Student: How does a nanobody grip a site that mixes exposed loop backbone, acidic side chains and greasy patches? The target is the bifunctional isochorismate lyase/aryl carrier protein/2,3-dihydroxybenzoate-AMP ligase from Paracoccaceae, or possibly one domain of it.

The target sequence is: MSDALLTESATVLDPAQITRDWLEARVSKMIDDEEEIDPEENLLLYGLDSISVMQLISDLRGAGVGLSFAELGQQPTLNKWWNLIAAKLPR

The starting nanobody is: QLQLVESGGGLVQAGGSLRLSCTASGSTFAMGWFRQGPGKEREFVAVIDEDLGLTYYVDSVKGRFTISRDNAKNTLYLQMNSLKSEDTAVYYCAASTRVGSRLNYWGKGTRVTVSS

In silico complex, binder last:
Amino acid sequence: MSDALLTESATVLDPAQITRDWLEARVSKMIDDEEEIDPEENLLLYGLDSISVMQLISDLRGAGVGLSFAELGQQPTLNKWWNLIAAKLPR
Amino acid sequence: QLQLVESGGGLVQAGGSLRLSCTASGSTFAMGWFRQGPGKEREFVAVIDEDLGLTYYVDSVKGRFTISRDNAKNTLYLQMNSLKSEDTAVYYCAASTRVGSRLNYWGKGTRVTVSS
């Protein structure tokens, strides 16, 4: 493949593809623990990977959802992350 | 195996301050403080994520408590100001050793008693 590789993150450009299940799948890959994420548990208790969080932020920005590390860190649960994202999705 | 040792607990009057310390015997990643008050379940207090450099606090302590870390001393701190009787608890240090792992190493705790 050429150096102009399309990253898989570039495929998340349609806001309709950003669902609660999509977010849960992304967060599950950040966590090196067993199976289910408690949607109300503080995600910082898992020791989040900064590269993975930056990729999530980049993918969301590509779909028109602008969020920062600080915003995610202030409300660090799956439910609250979804609420932040859903509030910024197009109607 | 990681060992965590808390210190700095004691008896203090409401409105006072204490600084808790937790020294780790080896490398840690995320670290946090939990507490268990009389007749209550253990609850989250504060966490610091090493890689993100982010901190988070339970609402009841925001603006009063500060979590910090001295990597050279391998020591986690909790500065507790404007203490209230509701802050009376055994305070536990917890840590993870890998990215993505839960805080699954725990200290024995240090007792904080806030008298009114």
């Amino acid at each position: 493949m050429s150096d102009a590789l399309l990253t898989e993150s570039a495929t998340v450009l349609d806001p309709a593809q950003i669902t609660r299940d999509w977010l849960e799948a992304r967060v599950s890959k950040m966590i090196d623990d067993e199976e289910e994420i408690d949607p109300e548990e503080n995600l910082l208790l898992y020791g989040l990977d900064s590269i993975s969080v930056m990729q999530l932020i980049s993918d969301l920005r590509g779909a028109g959802v602008g969020l920062s590390f600080a915003e995610l860190g202030q409300q660090p649960t799956l439910n609250k992350w979804w609420n932040l994202i859903a509030a910024k999705l197009p109607r | 195996q990681l060992q965590l040792v808390e210190s700095g607990g004691g008896l203090v009057q409401a409105g006072g301050s204490l600084r808790l310390s937790c020294t780790a015997s080896g490398s840690t990643f995320a670290m946090g403080w939990f507490r268990q008050g009389p007749g209550k379940e253990r609850e989250f207090v504060a966490v610091i994520d090493e890689d993100l450099g982010l901190t988070y606090y339970v609402d009841s302590v925001k603006g009063r408590f500060t979590i910090s870390r001295d990597n050279a001393k391998n020591t986690l701190y909790l500065q507790m100001n404007s203490l209230k009787s509701e802050d009376t608890a055994v305070y536990y240090c917890a840590a993870s050793t890998r990215v993505g792992s839960r805080l699954n190493y725990w200290g024995k705790g240090t007792r904080v008693t806030v008298s009114s």

Tutor: Polar groups that lose water need new partners, while nonpolar patches need a close fit. All structures and binding outcomes here come from computation rather than measurement. Numbering is sequential along each chain, not by an antibody scheme.

Student: Is the binder swap V99->A likely to make it stickier toward the target?

Tutor: Yes, likely stickier, so this variant becomes the current lead. Both valine and alanine rest against target D49. The contacts don't explain the gain, though a smaller side chain may fit more easily beside that loop.

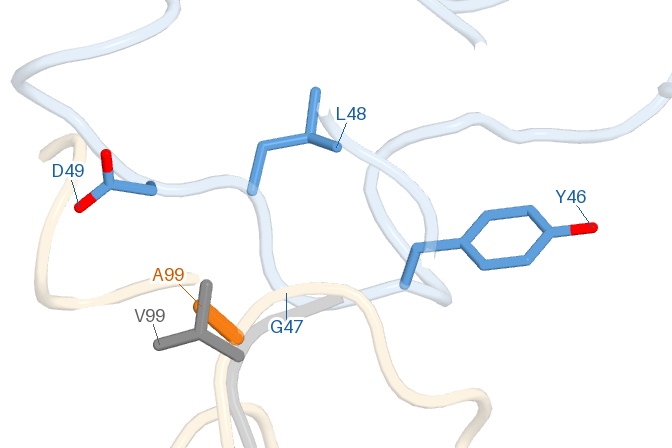
V99->A is shown near target Y46, G47, L48 and D49, with the old side chain gray, the new one orange and target residues blue. Only one of the repeated predictions is pictured each time, with dashes for its possible hydrogen bonds; the text counts only contacts that most of the models share.

Student: What is the impact of A30->G + L54->Y + L103->I on binding strength?

Tutor: Predicted strength drops sharply. In the current lead, binder A30 grazes target L44 and G47, binder L54 leans on target L44, and binder L103 both nestles against target L45 and shares a backbone hydrogen bond with it. The variant has no reliable modelled placement, and this step cannot single out one swap.

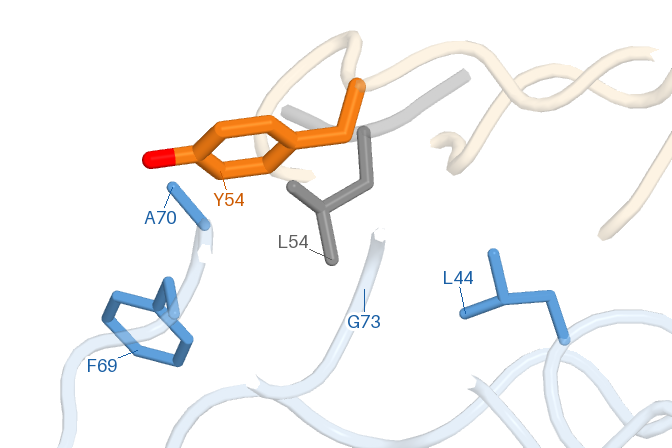
L54->Y is overlaid on the earlier design's pose, beside target L44, F69, A70 and G73.

Student: Where does A30->L land relative to the current lead?

Tutor: Below it, by prediction. Alanine only brushes target L44 and G47, which might suggest space to fill. But the leucine variant cannot be positioned with confidence, so its contacts offer no explanation.

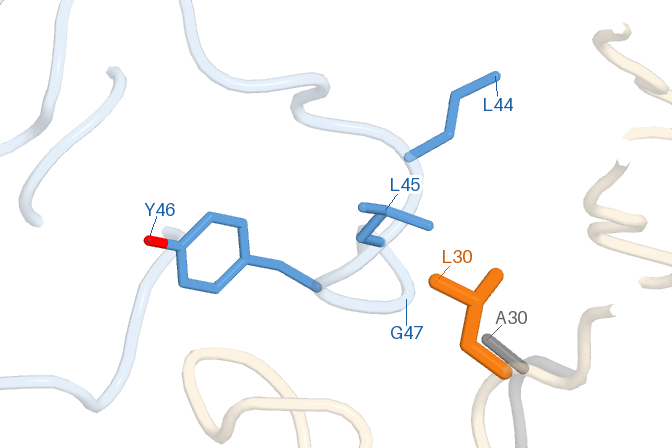
A30->L is overlaid on the earlier design's pose, beside target L44, L45, Y46 and G47.

Student: Does the R98->D variant hold the target more tightly?

Tutor: Seemingly not; its predicted grip loosens greatly. Binder R98 forms a salt bridge with target D32. No dependable pose emerges for the variant, but aspartate would plausibly turn that attraction into repulsion.

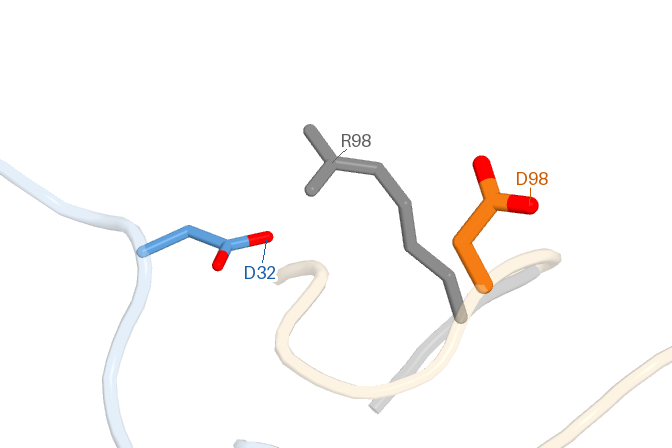
R98->D is shown with target D32.

Student: Explain what R98->K + A99->N + G100->F does to binding.

Tutor: It severely impairs predicted binding. Beforehand, binder R98 pairs with target D32, binder A99 touches target D49, and binder G100 makes backbone hydrogen bonds to target D32, Y46 and G47. Afterward, the arrangement is uncertain. A phenyl ring could obstruct the close approach that glycine allows, but the other swaps may contribute.

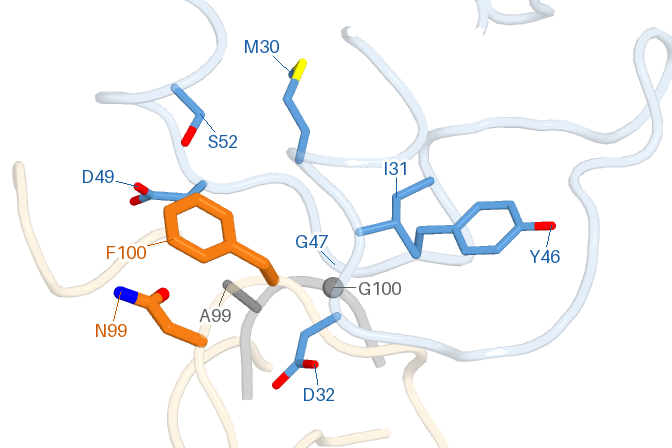
G100->F and A99->N are shown with target residues including D32, Y46, G47 and D49.

Student: Could R102->L give the binder a tighter hold?

Tutor: No, a much looser hold is expected. Binder R102 makes a salt bridge to target E41, and lies against target Y46 while hydrogen bonding to it. Leucine can supply neither polar interaction, which may explain the loss, although the variant's own placement is unresolved.

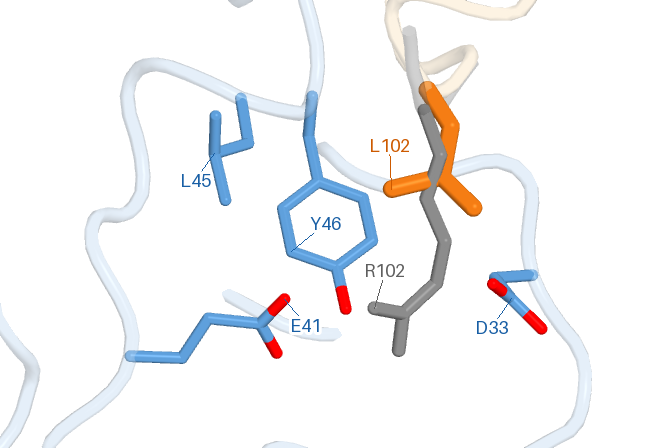
R102->L is shown with target D33, E41, L45 and Y46.

Student: Is D49->M, at the binder's own position 49, likely to make it stickier?

Tutor: No, likely far less sticky. Binder D49 sits against target G47 and hydrogen bonds to the backbone of target L48. There is no trustworthy pose with methionine, but a longer, largely nonpolar chain is probably a poor partner for that backbone.

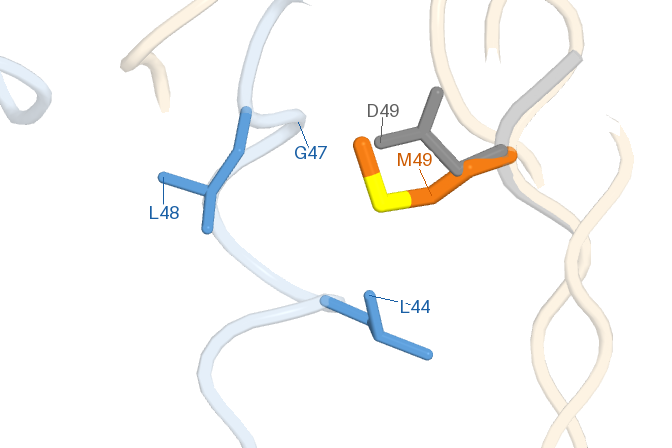
Binder D49->M is shown with target L44, G47 and L48.

Student: How does S101->R affect binding strength?

Tutor: Computed strength increases, and R101 joins A99 in the current lead. Serine and arginine make the same backbone hydrogen bond with target Y46, so no new contact accounts for the gain. Extra positive charge may suit this acidic neighborhood, but that is an inference.

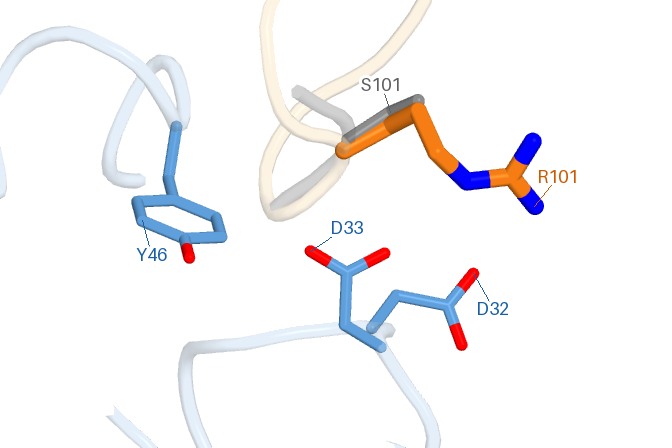
S101->R is shown with target D32, D33 and Y46.

Student: Where does A99->V land against this new lead?

Tutor: Below it in predicted binding, so alanine stays. Either residue touches target D49, and the valine variant even adds a contact between binder L54 and target L44. The preference for alanine thus holds with either serine or arginine at binder position 101.

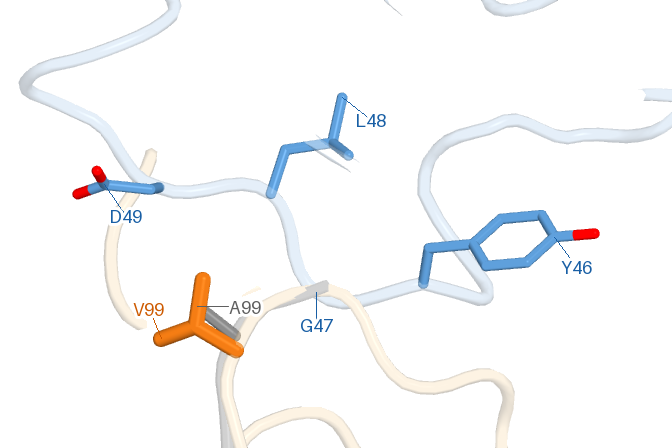
A99->V is shown with target Y46, G47, L48 and D49.

Student: With R101 present, does the R102->L variant hold on more tightly?

Tutor: Seemingly not; its modelled grip is again far weaker. Leucine settles against target L45 and Y46, but arginine's salt bridge to target E41 is gone. Apparently neither greasy contact nor the arginine next door replaces that charge pair.

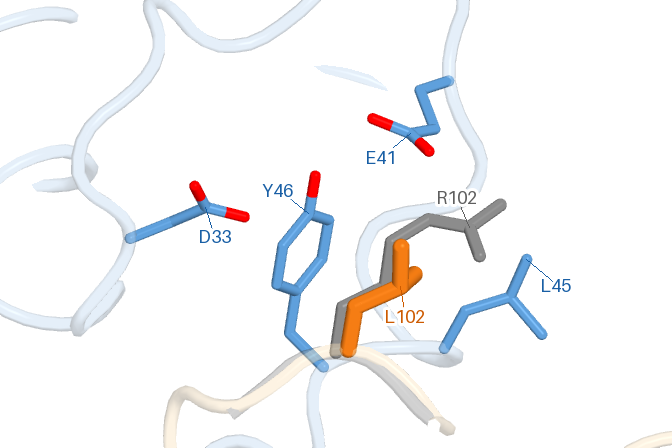
R102->L is shown beside target D33, E41, L45 and Y46.

Student: What does A30->L do to binding in the current lead?

Tutor: It greatly impairs predicted binding. Leucine presses on target L45 and G47, whereas alanine just skims target L44 and G47. Meanwhile, binder V47 loses target L44, and binder D49 loses both its contact with target G47 and its hydrogen bond to target L48. In this setting, the added bulk seems to unseat its neighbors.

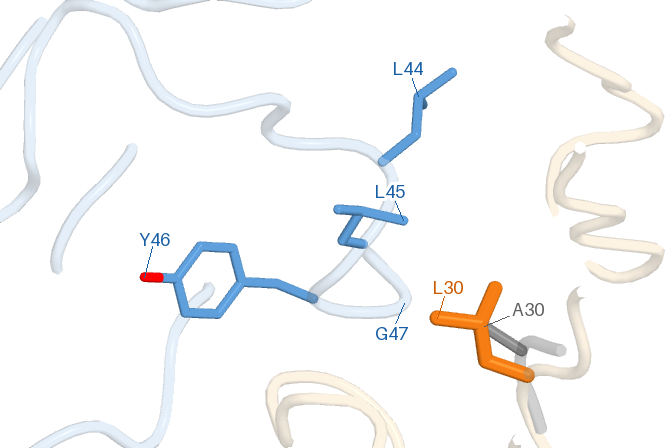
A30->L is shown with target L44, L45, Y46 and G47.

Student: Could D51->S + R98->S + R102->M tighten the hold?

Tutor: No, the predicted hold is much looser. Binder D51 hydrogen bonds to the side chain and backbone of target S50, while binder R98 and R102 pair with target D32 and E41. The variant has no convincing placement. Removing both salt bridges is a plausible cause, though this step doesn't separate the swaps.

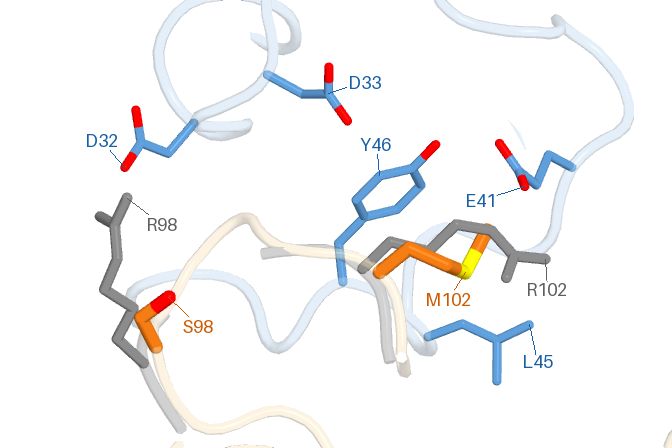
R102->M and R98->S are shown with target D32, D33, E41, L45 and Y46.

Student: Is D51->N + Y56->F + G100->F likely to make the binder stickier?

Tutor: No, likely far less sticky. These swaps alter the binder's partner for target S50, its ring against target L44, Q74 and P76, and its glycine bonded to the target's loop backbone. The new contacts are uncertain. Crowding at binder position 100 is again a suspect, without being isolated.

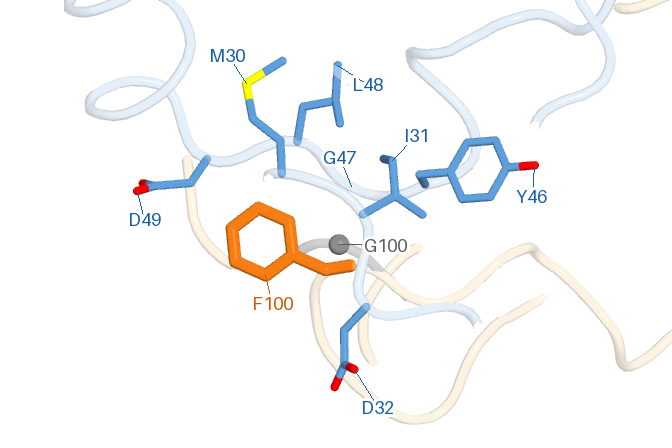
G100->F is shown with target residues including I31, D32, Y46 and G47.

Student: Identify the impact of R101->A on binding strength.

Tutor: Predicted strength decreases, so the current lead keeps arginine. The backbone hydrogen bond to target Y46 survives with alanine. That points to a side-chain effect, perhaps longer-range attraction, which the direct contacts don't reveal.

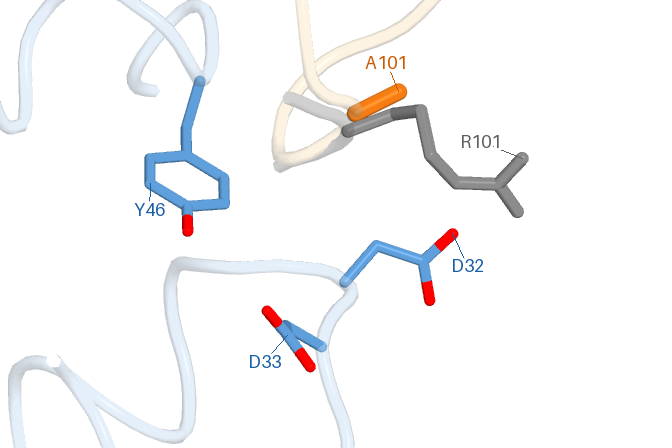
R101->A is shown with target D32, D33 and Y46.

Student: Where does Y56->M + G100->I + R102->Q land?

Tutor: Far below the current lead, by prediction. The binder gives up the aromatic ring on target L44, Q74 and P76, gains a branched side chain where glycine meets the target backbone, and loses the charge facing target E41. Any of these could hurt, and no reliable structure distinguishes them.

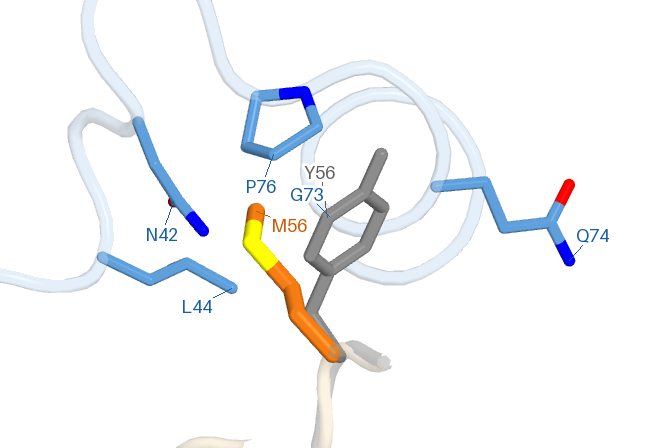
Y56->M is overlaid on the earlier design's pose, beside target N42, L44, G73, Q74 and P76.

Student: Does the D51->E variant hold on more tightly?

Tutor: Seemingly not; its predicted grip stays similar, and the current lead keeps D51. Glutamate still touches target S50 and hydrogen bonds to its side chain, though the bond to its backbone disappears. Both acids sit near the like charge of target D49. The extra length appears tolerable.

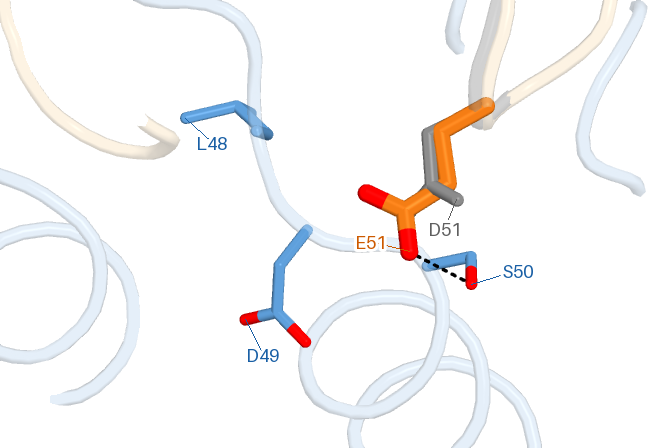
D51->E is shown with target L48, D49 and S50.

Student: Explain what the binder swap D49->F does to binding.

Tutor: It strongly impairs computed binding. Phenylalanine cannot reproduce aspartate's hydrogen bond to the target L48 backbone, and the variant's position is unresolved. Together with methionine, it suggests that large nonpolar residues don't suit this spot beside target G47.

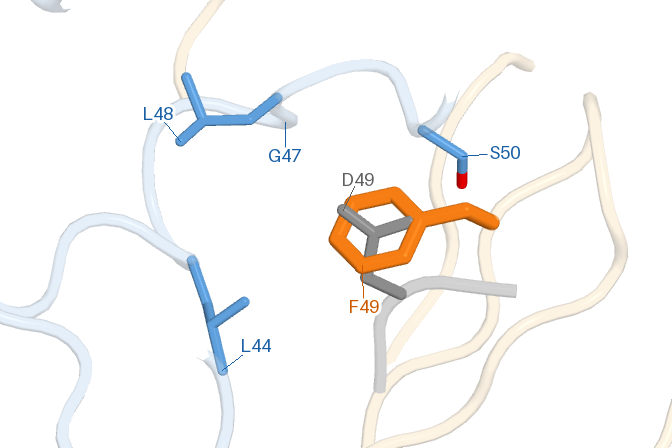
Binder D49->F is shown with target L44, G47, L48 and S50.

Student: Could L52->S give a tighter hold?

Tutor: No, a far looser one is predicted. Binder L52 covers target S50, V53 and F69, while serine reaches only F69. Binder L54 picks up contacts with target L44 and G73, but these apparently cannot make up for the lost hydrophobic cover.

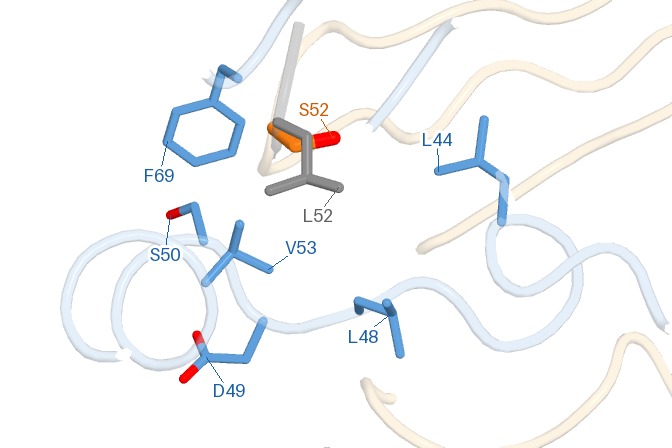
L52->S is shown with target residues including L48, S50, V53 and F69.

Student: Is A30->L + D49->N + R101->S likely to make the binder stickier?

Tutor: Yes, likely stickier, and all three swaps enter the current lead. Binder L30 lies against target L45, Y46 and G47, replacing alanine's glancing touch. Binder N49 gives up contact with target G47 but keeps the hydrogen bond to the target L48 backbone. At binder position 101, the backbone bond moves from target Y46 to G47.

Elsewhere, binder F29 gains contact with target D49, and binder D51 no longer sits close to that like charge. Binder V47 loses target L45, and binder G100 loses its bond to target Y46.

Alone, A30->L lowers predicted binding, and serine ranks below arginine at position 101, so the swaps seem to depend on one another. Perhaps neutral asparagine accommodates leucine while preserving the backbone bond, but no variant isolates it.

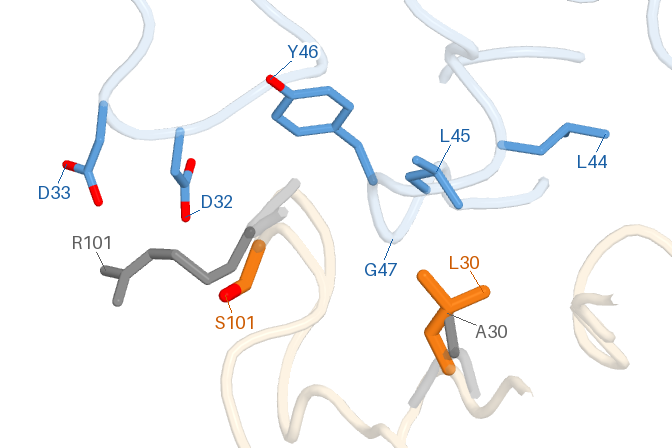
R101->S and A30->L are shown with target D32, D33, L44, L45, Y46 and G47.

Student: Which design ranks highest overall?

Tutor: That last one, which differs from the start by A30->L + D49->N + V99->A. Its predicted binding is far better than the starting design's, with moderate confidence in the modelled interface.

Its sequence is: QLQLVESGGGLVQAGGSLRLSCTASGSTFLMGWFRQGPGKEREFVAVINEDLGLTYYVDSVKGRFTISRDNAKNTLYLQMNSLKSEDTAVYYCAASTRAGSRLNYWGKGTRVTVSS

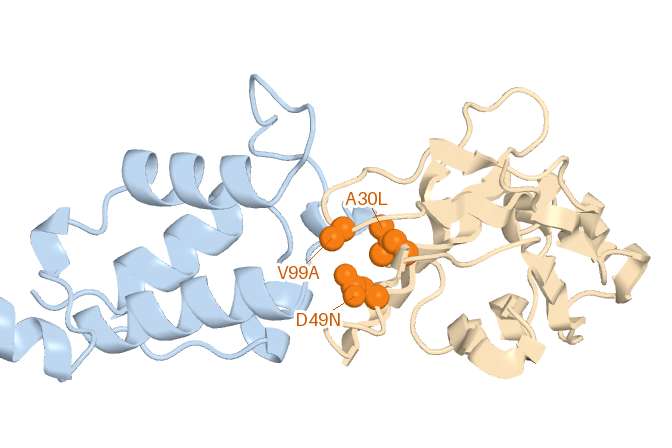
The whole final complex is shown with the target pale blue, the binder pale orange and the side chains that differ from the start as orange spheres.

Student: What does this target want from a binder?

Tutor: The predictions favor arginines at binder positions 98 and 102, facing target D32 and E41. Between them, they favor alanine over valine at 99. Binder G100, S101 and L103 bond backbone to backbone with the target, and glycine looks the safest choice at 100, though its replacements all come with other swaps.

They also favor a small polar residue at binder position 49 for the target L48 backbone, and either acid at 51 for target S50. For nonpolar cover, binder L52 meets target V53 and F69, binder Y56 spans target L44 and P76, and binder F34, F44 and L103 surround target L45.

The predictions argue against removing either salt bridge, putting large greasy residues at binder position 49, or shrinking binder L52 to serine. They favor leucine at binder position 30 only in the company of N49 and S101 together.